# Fitting a nanobody to a DUF6883 protein

The target was a DUF6883 domain-containing protein from Pseudomonadota, and its sequence here may represent a single domain. The site of interest spanned helices, strands and loops, with a mixture of aromatic, aliphatic and charged side chains.

Target sequence: MLDPAHPKNQTKANWFDQALGFNQSNWQNLASQLYFDPATAVATKSTQYGQTYEQVIPIAGVNGKTINTTFVFLQDNTGTVRLVTGIPAKK

Starting nanobody: EVQLVESGGGLVQPGGSLTLSCAASGFISGEYNMAWYRQAPGKKRELVAFILDFGLTDYMDSVKGRFTISRDNAKNSVYLQMNSLRAEDTAVYYCAAWDIGYLEDSWGQGTLVTVSS

Modelled complex:
Amino acid sequence: MLDPAHPKNQTKANWFDQALGFNQSNWQNLASQLYFDPATAVATKSTQYGQTYEQVIPIAGVNGKTINTTFVFLQDNTGTVRLVTGIPAKK
Amino acid sequence: EVQLVESGGGLVQPGGSLTLSCAASGFISGEYNMAWYRQAPGKKRELVAFILDFGLTDYMDSVKGRFTISRDNAKNSVYLQMNSLRAEDTAVYYCAAWDIGYLEDSWGQGTLVTVSS
Repeated sequence: MLDPAHPKNQTKANWFDQALGFNQSNWQNLASQLYFDPATAVATKSTQYGQTYEQVIPIAGVNGKTINTTFVFLQDNTGTVRLVTGIPAKK
Repeated sequence: EVQLVESGGGLVQPGGSLTLSCAASGFISGEYNMAWYRQAPGKKRELVAFILDFGLTDYMDSVKGRFTISRDNAKNSVYLQMNSLRAEDTAVYYCAAWDIGYLEDSWGQGTLVTVSS
């Protein structure tokens, strides 16, 4: 069991802020750029709630940078797709 | 093992407000996503709002501008502020959680919200 005070969430949030300038005041900008395209997304895992996918999206940051960023989606058994998470880029 | 306990439901008049809370126990890390679902009698459970581990939020269209999801990682808690409640918001509300390393949802037992005059 990992320590619940562990700063992993802060590391991801910090990456989105430092790399692209996203925070609570502008998450809608990031959200508006996200998409799921089954033709280009890569299926990763089948679960009891549906199929997960990874989608690489060129995200335009509010700081003027564009970074190819991986997002994880879940398509549930009704076909509805929801965002699961973003994976910070290494470069 | 993750356990989720919803609270804050009750009877409220149309136009009123309620704050739902979801207290988590047994969570391993702060890298988990949280969501609120609801289920009205005779209807399928539907996603109301979610908040991702890095803070991104989104809402179903019918609650946008009225509901706000938030989290307090120090308390392992997520909240749903519900304003301008309508009769169609009447449902049992469920908290759910998942992370990248554990893609199956964990569910609480639910808290009833009744919106009635």

Residues are numbered sequentially along each chain, not by an antibody scheme. Every structure was computed, and every binding outcome was inferred from those predictions rather than measured. In each trial, a script mutated the working design, meaning the best binder so far.

## Trial 1: Position 54

With serine in place of Phe54, in the binder's CDR2 loop, predicted affinity fell. A large aromatic ring gave way to a small polar group. Neither this variant nor the starting nanobody could be placed reliably on the target, so no particular contact could be blamed.

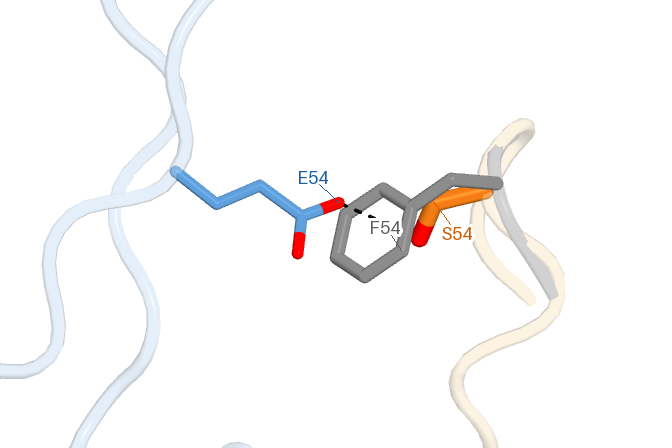
Serine in place of Phe54 near target Glu54, with the old binder overlaid on the new pose, the old side chain gray, the new one orange and the target blue. In every panel, a dashed line is a polar contact in that particular model; only those that persist from model to model count as bonds in the text.

## Trial 2: Positions 29 and 55

Tryptophan in place of Ser29 in CDR1, with isoleucine in place of Gly55 in CDR2, lowered predicted affinity. Both mutations added hydrophobic bulk, but the binder's position remained uncertain.

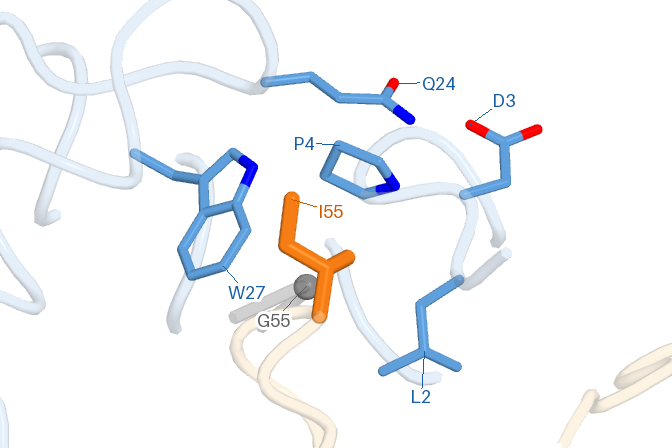
Isoleucine in place of Gly55, with target Leu2, Asp3, Pro4, Gln24 and Trp27.

## Trial 3: Positions 55 and 100

The binder received tyrosine in place of Gly55 and, in CDR3, histidine in place of Ile100. Predicted affinity fell, with no dependable contacts to say why. Glycine allows backbone shapes that other residues resist, which may have mattered in both trials that replaced Gly55, though neither changed it alone.

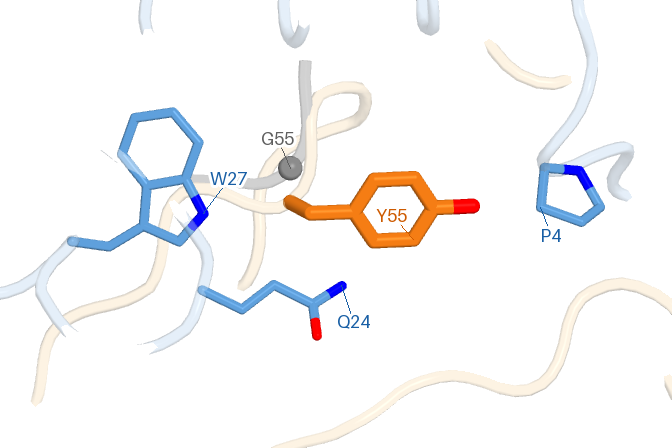
Tyrosine in place of Gly55, with target Pro4, Gln24 and Trp27.

## Trial 4: Positions 103 and 104

Tyrosine in place of Leu103 and isoleucine in place of Glu104, both in CDR3, left predicted affinity about level. The new tyrosine rested against target Tyr49 and Arg82, whose flat side-chain groups can suit a ring, while the isoleucine found no consistent partner. These contacts brought no clear advantage, and the starting nanobody remained the working design.

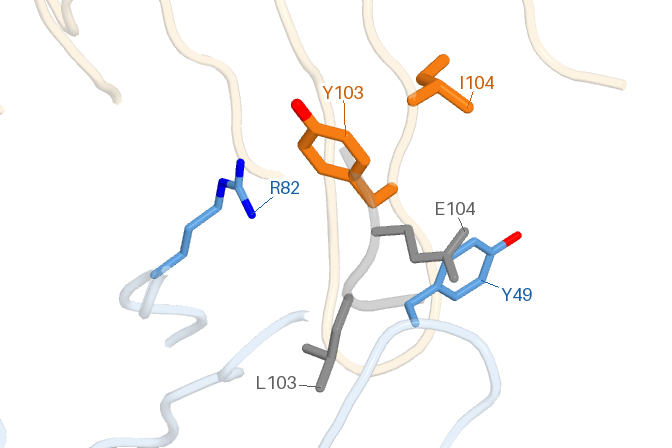
Tyrosine in place of Leu103 and isoleucine in place of Glu104, with target Tyr49 and Arg82 and the old binder overlaid.

## Trial 5: Position 56

Glycine in place of Leu56, in CDR2, brought predicted affinity down. The mutation removed a hydrophobic side chain and probably loosened the loop, but the modelled complex was too uncertain to interpret.

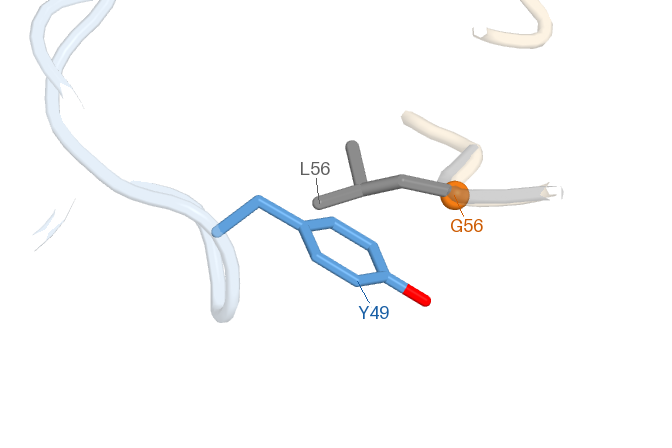
Glycine in place of Leu56 near target Tyr49, with the old binder superimposed.

## Trial 6: Positions 29 and 54

With phenylalanine in place of Ser29 and aspartate in place of Phe54, predicted affinity fell, and no clear binding arrangement emerged. Losing the binder's ring at position 54 was a plausible cause, given trial 1, although the CDR1 mutation could have contributed.

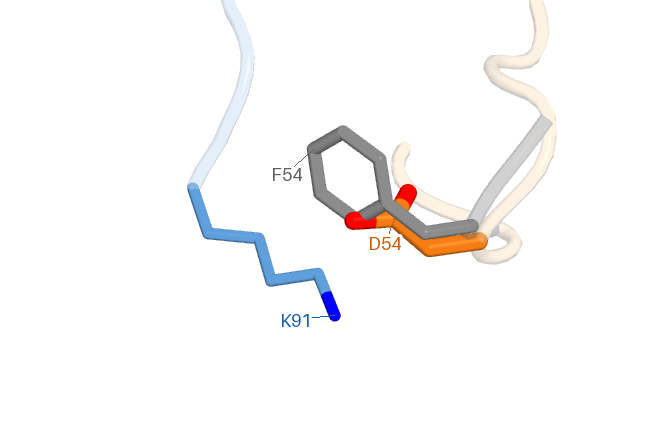
Aspartate in place of Phe54 near target Lys91, with the old binder overlaid.

## Trial 7: Position 56

Isoleucine in place of Leu56 reduced predicted affinity. The two side chains are equal in size, but isoleucine branches closer to the backbone. Without a trustworthy placement, the cost of that difference went unexplained.

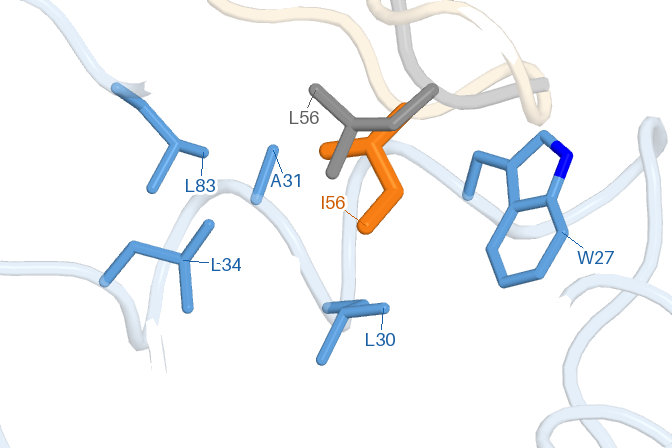
Isoleucine in place of Leu56, with target Trp27, Leu30, Ala31, Leu34 and Leu83.

## Trial 8: Positions 56 and 105

Isoleucine in place of Leu56 returned alongside isoleucine in place of Asp105, and predicted affinity fell. Trading a CDR3 charge for a hydrophobic group neither made up for the CDR2 mutation nor settled where the binder sat.

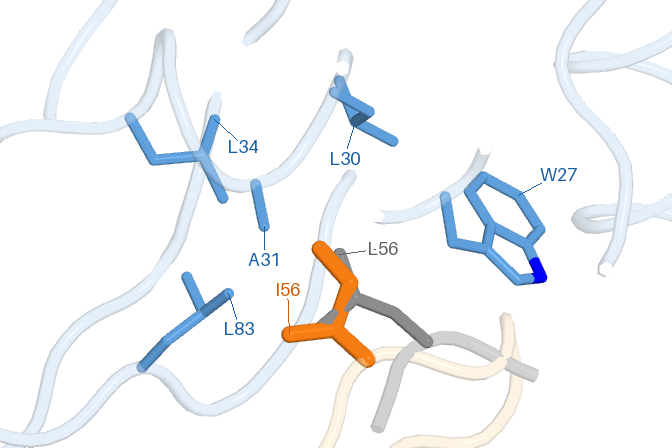
Isoleucine in place of Leu56 in the double mutant, with target Trp27, Leu30, Ala31, Leu34 and Leu83.

## Trial 9: Positions 30 and 53

Asparagine in place of Gly30 and glutamine in place of Asp53 together lowered predicted affinity. The binder lost a flexible residue in CDR1 and a negative charge in CDR2, but there were no reliable contacts to interpret.

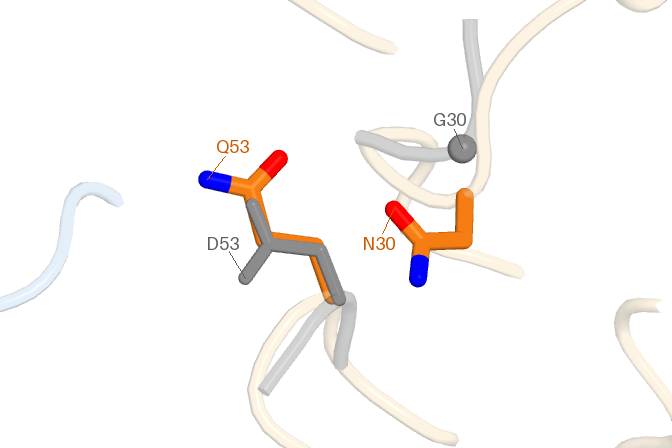
Asparagine in place of Gly30 and glutamine in place of Asp53, with the old binder overlaid and no target residue close enough to draw.

## Trial 10: Position 56

With lysine in place of Leu56, predicted affinity dropped. A charged side chain had replaced a hydrophobic one. The complex stayed unresolved, but leucine had now outperformed glycine, isoleucine and lysine, suggesting that both shape and hydrophobicity mattered here.

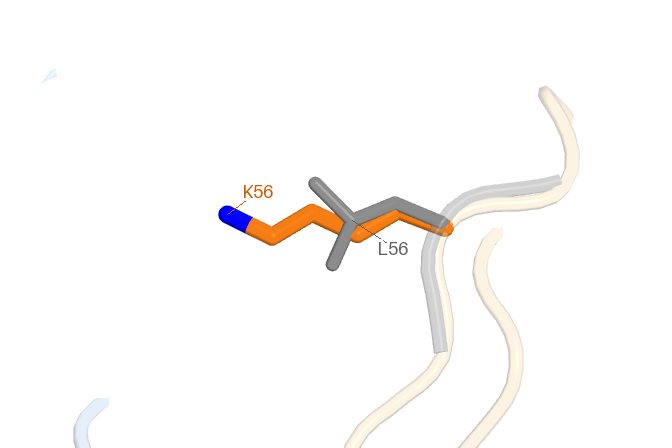
Lysine in place of Leu56, with the old binder superimposed and no target residue within drawing range.

## Trial 11: Position 104

Aspartate in place of Glu104 made predicted affinity rise sharply, and this variant became the working design. The mutation kept the negative charge in CDR3 and shortened the side chain by one carbon.

The binder now took up a defined position, with its Leu56 against target Trp27 and Leu30 and its Trp98 against target Arg82. Yet Asp104 itself had no persistent contact with the target, so its own interactions did not explain the gain. An indirect effect on the shape of CDR3 was one possibility.

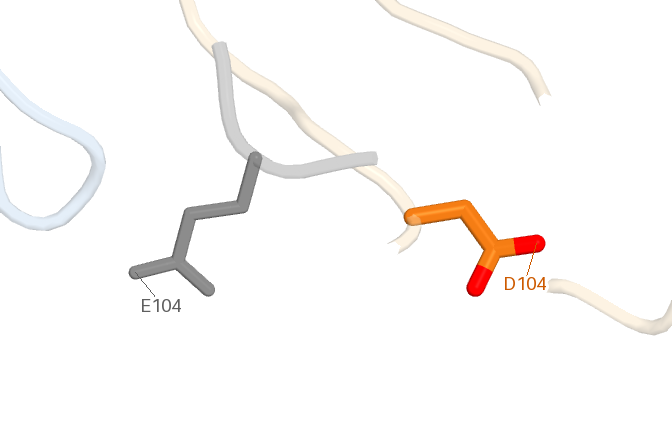
Aspartate in place of Glu104, with the old binder overlaid and no target residue near enough to show.

## Trial 12: Positions 57 and 98

Histidine in place of Thr57 in CDR2 and tyrosine in place of Trp98 in CDR3 lowered predicted affinity. The threonine had only grazed target Trp27, Gln28 and Ala31, whereas the histidine leaned on Trp27 and made a backbone hydrogen bond to Gln28. The tyrosine kept the tryptophan's contact with target Arg82 and its hydrogen bond to the Leu83 backbone, and also reached Val84.

Elsewhere, binder Leu52 and Leu56 gained contacts, but binder Asp53, Phe54 and Tyr59 parted from target Asn9, Thr85 and Gln28, respectively. Those losses may have outweighed the closer fit at the mutated positions.

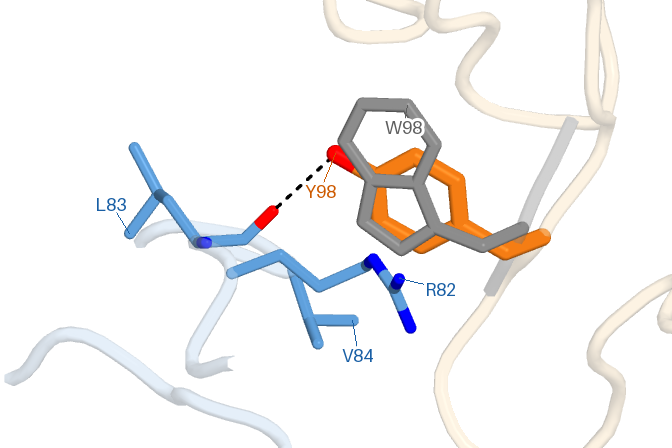
Tyrosine in place of Trp98, with target Arg82, Leu83 and Val84.

## Trial 13: Positions 59 and 100

With serine in place of Tyr59 and threonine in place of Ile100, predicted affinity fell steeply. In CDR2, the small serine lost the tyrosine's contact with target Gln28. In CDR3, the threonine settled against target Thr85, whereas the isoleucine had brushed Thr47, Thr52, Val72 and Val84.

The binder also moved. Its Asp53 gained a salt bridge to target Lys12, but its Tyr37 lost a hydrogen bond to target Arg82, and its Leu103 left target Tyr49 and Arg82. Disruption around that arginine was a plausible cause, attributable to neither mutation alone.

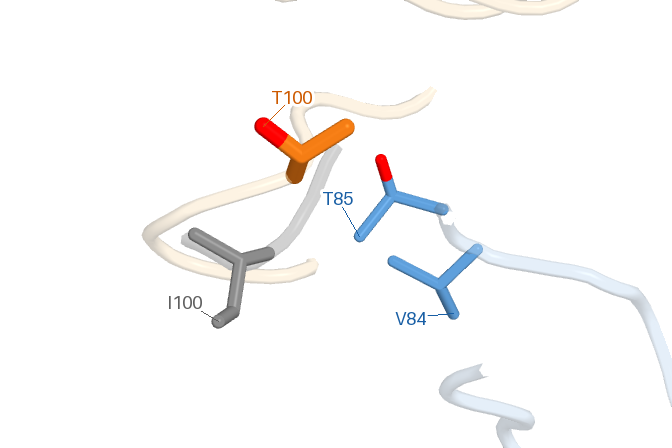
Threonine in place of Ile100, with target Val84 and Thr85 and the old binder overlaid.

## Trial 14: Positions 31 and 56

Aspartate in place of Glu31 and serine in place of Leu56 caused a large fall in predicted affinity. The binder adopted a different orientation. Its CDR1 glutamate had lain against target His6 and made a backbone hydrogen bond to it, while the aspartate ended up near the like charge of target Glu54. The serine lost the leucine's hold on target Trp27 and Leu30. Both repulsion and lost hydrophobic contact could have contributed.

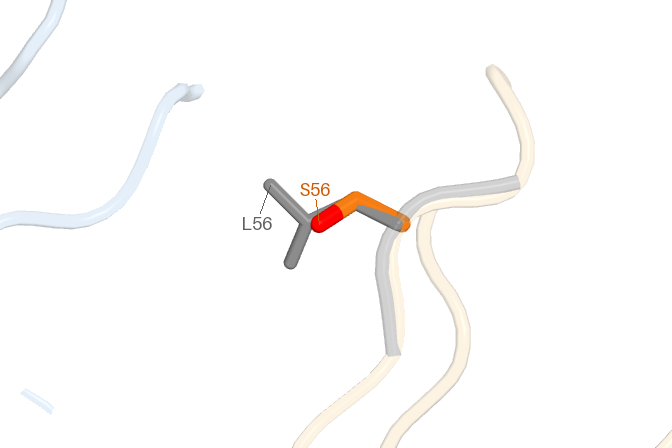
Serine in place of Leu56, with the old binder superimposed and no target residue close enough to appear.

## Trial 15: Positions 56 and 105

With phenylalanine in place of Leu56 and glutamate in place of Asp105, predicted affinity rose, and both mutations joined the working design. The leucine had reached target Trp27 and Leu30. The broader ring kept those partners and extended to Ala31, Leu34 and Leu83, covering more of a hydrophobic patch.

In CDR3, the aspartate had lacked a regular partner. The longer glutamate lay against target Tyr49, made a backbone hydrogen bond to it and formed a salt bridge with target Arg82. The binder shifted too, pairing its Asp53 with target Lys12 while giving up some other contacts. Either mutation, or both, could have produced the gain.

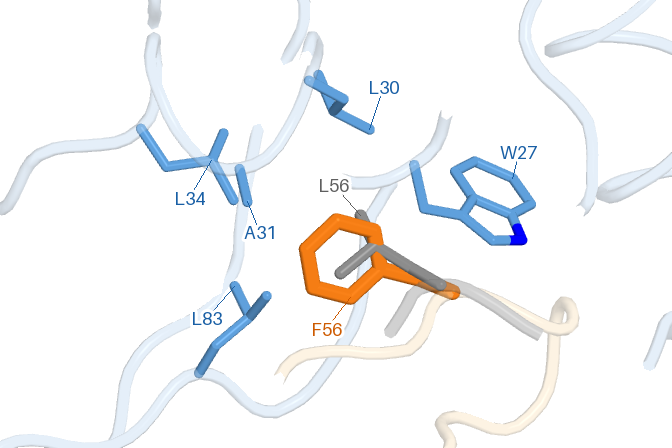
Phenylalanine in place of Leu56, with target Trp27, Leu30, Ala31, Leu34 and Leu83.

## Trial 16: Positions 57 and 105

Alanine in place of Thr57 and leucine in place of Glu105 sent predicted affinity sharply down. Binder position 57 only skimmed the target before and after. The leucine, however, kept none of the glutamate's interactions with target Tyr49 and Arg82, and binder Asp53 and Phe54 lost their hold on target Thr85. Position 105 seemed the likelier source of the damage, though it was not tested alone.

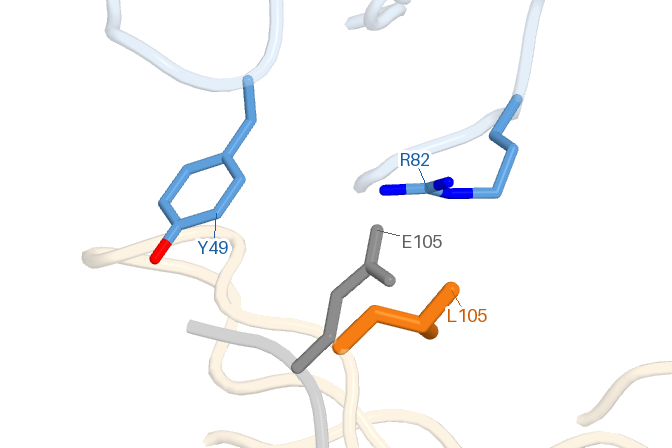
Leucine in place of Glu105, with target Tyr49 and Arg82.

## Trial 17: Positions 100 and 105

The binder took tyrosine in place of Ile100 and isoleucine in place of Glu105, and predicted affinity fell a long way. The tyrosine retained contact with target Thr85 but not Val84. The new isoleucine still met target Tyr49, without the hydrogen bond or the Arg82 salt bridge. As the binder moved, its Trp98 also left that arginine. A hydrophobic residue may have suited position 105 poorly, but the bulkier residue at 100 could have shared the blame.

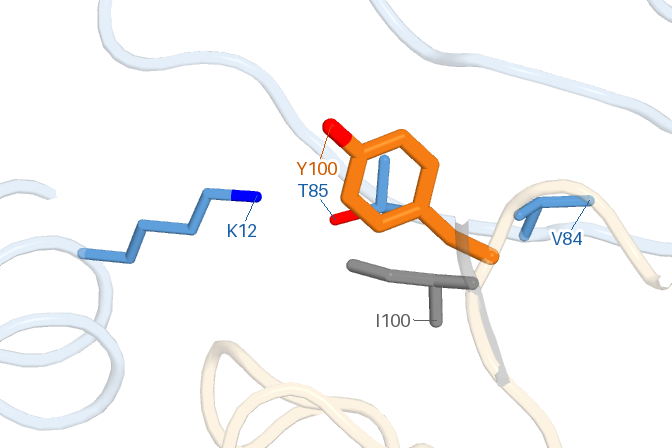
Tyrosine in place of Ile100, with target Lys12, Val84 and Thr85.

## Trial 18: Positions 98 and 102

Glutamine in place of Trp98 and arginine in place of Tyr102 raised predicted affinity, and both CDR3 mutations were carried forward. The tryptophan had pressed against target Arg82, while the glutamine only brushed Leu74 and Val84. Binder position 102 stayed in glancing contact with target Tyr49.

Binder Asp104 now rested on target Tyr49, but binder Ile100 left target Thr85, and binder Glu105 lost its salt bridge. These contacts did not readily explain the improvement. They did suggest that the salt bridge to target Arg82 was dispensable in this setting.

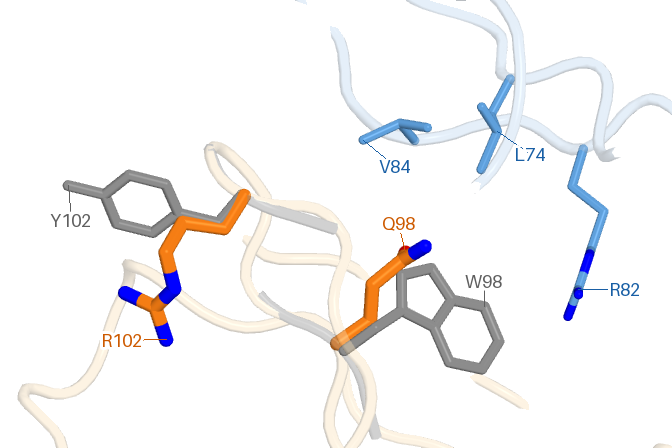
Glutamine in place of Trp98 and arginine in place of Tyr102, with target Leu74, Arg82 and Val84.

## Trial 19: Position 56

With glycine in place of Phe56, predicted affinity plunged. The ring had contacted target Trp27, Leu30, Ala31, Leu34 and Leu83, whereas glycine scarcely reached Trp27. The binder moved, and a new salt bridge from its Glu31 to target Lys12 did not compensate. This lone mutation isolated the importance of Phe56, most likely as cover for the hydrophobic patch, and the working design kept its phenylalanine.

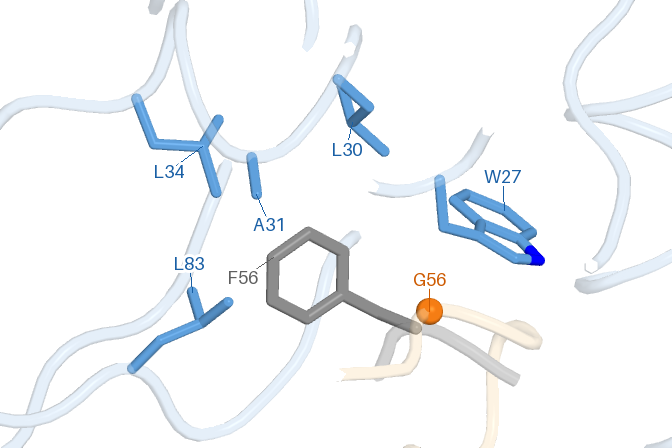
Glycine in place of Phe56, with target Trp27, Leu30, Ala31, Leu34 and Leu83.

## What this target wants from a binder

The best design came from trial 18, with predicted affinity far above that of the start and a confidently modelled interface. It carried phenylalanine in place of Leu56, glutamine in place of Trp98, arginine in place of Tyr102, aspartate in place of Glu104 and glutamate in place of Asp105.

Final sequence: EVQLVESGGGLVQPGGSLTLSCAASGFISGEYNMAWYRQAPGKKRELVAFILDFGFTDYMDSVKGRFTISRDNAKNSVYLQMNSLRAEDTAVYYCAAQDIGRLDESWGQGTLVTVSS

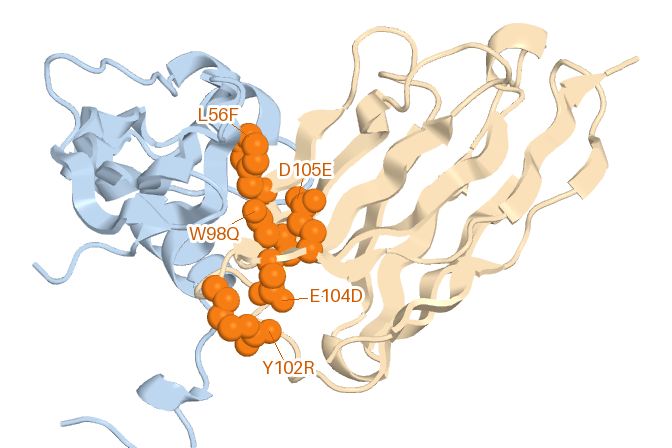
The whole final complex, with the target pale blue, the binder pale orange and side chains that differ from the start as orange spheres.

The predictions favored aromatic side chains at binder positions 54 and 56. Phe56 covered the target's hydrophobic patch around Trp27 and Leu83, while Phe54 lay against target Lys12, Phe16, Trp27, Thr85 and Gly86. Between them, binder Gly55 made a backbone hydrogen bond to target Trp27. Acidic residues flanked this core, with binder Asp53 engaging target Lys12 and Thr85, and binder Asp58 bonding to target Gln28.

In CDR3, the models favored aliphatic side chains at 100 and 103, both meeting target Val84, with Leu103 also reaching target Tyr49 and Leu74. They preferred the shorter acid, aspartate, at 104, and the best design had glutamate at 105. Outside these loops, binder Asn33 hydrogen-bonded to the backbone of target Val84, and the binder's framework Tyr37 to target Arg82.

The predictions argued most clearly against shrinking binder positions 54 or 56 or making them polar. Bulky residues at 55, replacements for Ile100 and hydrophobic residues at 105 also accompanied lower predicted affinity, though only in paired mutations. Overall, they favored an aromatic CDR2 edged with polar contacts, beside a CDR3 that kept its aliphatic contacts and its acidic end.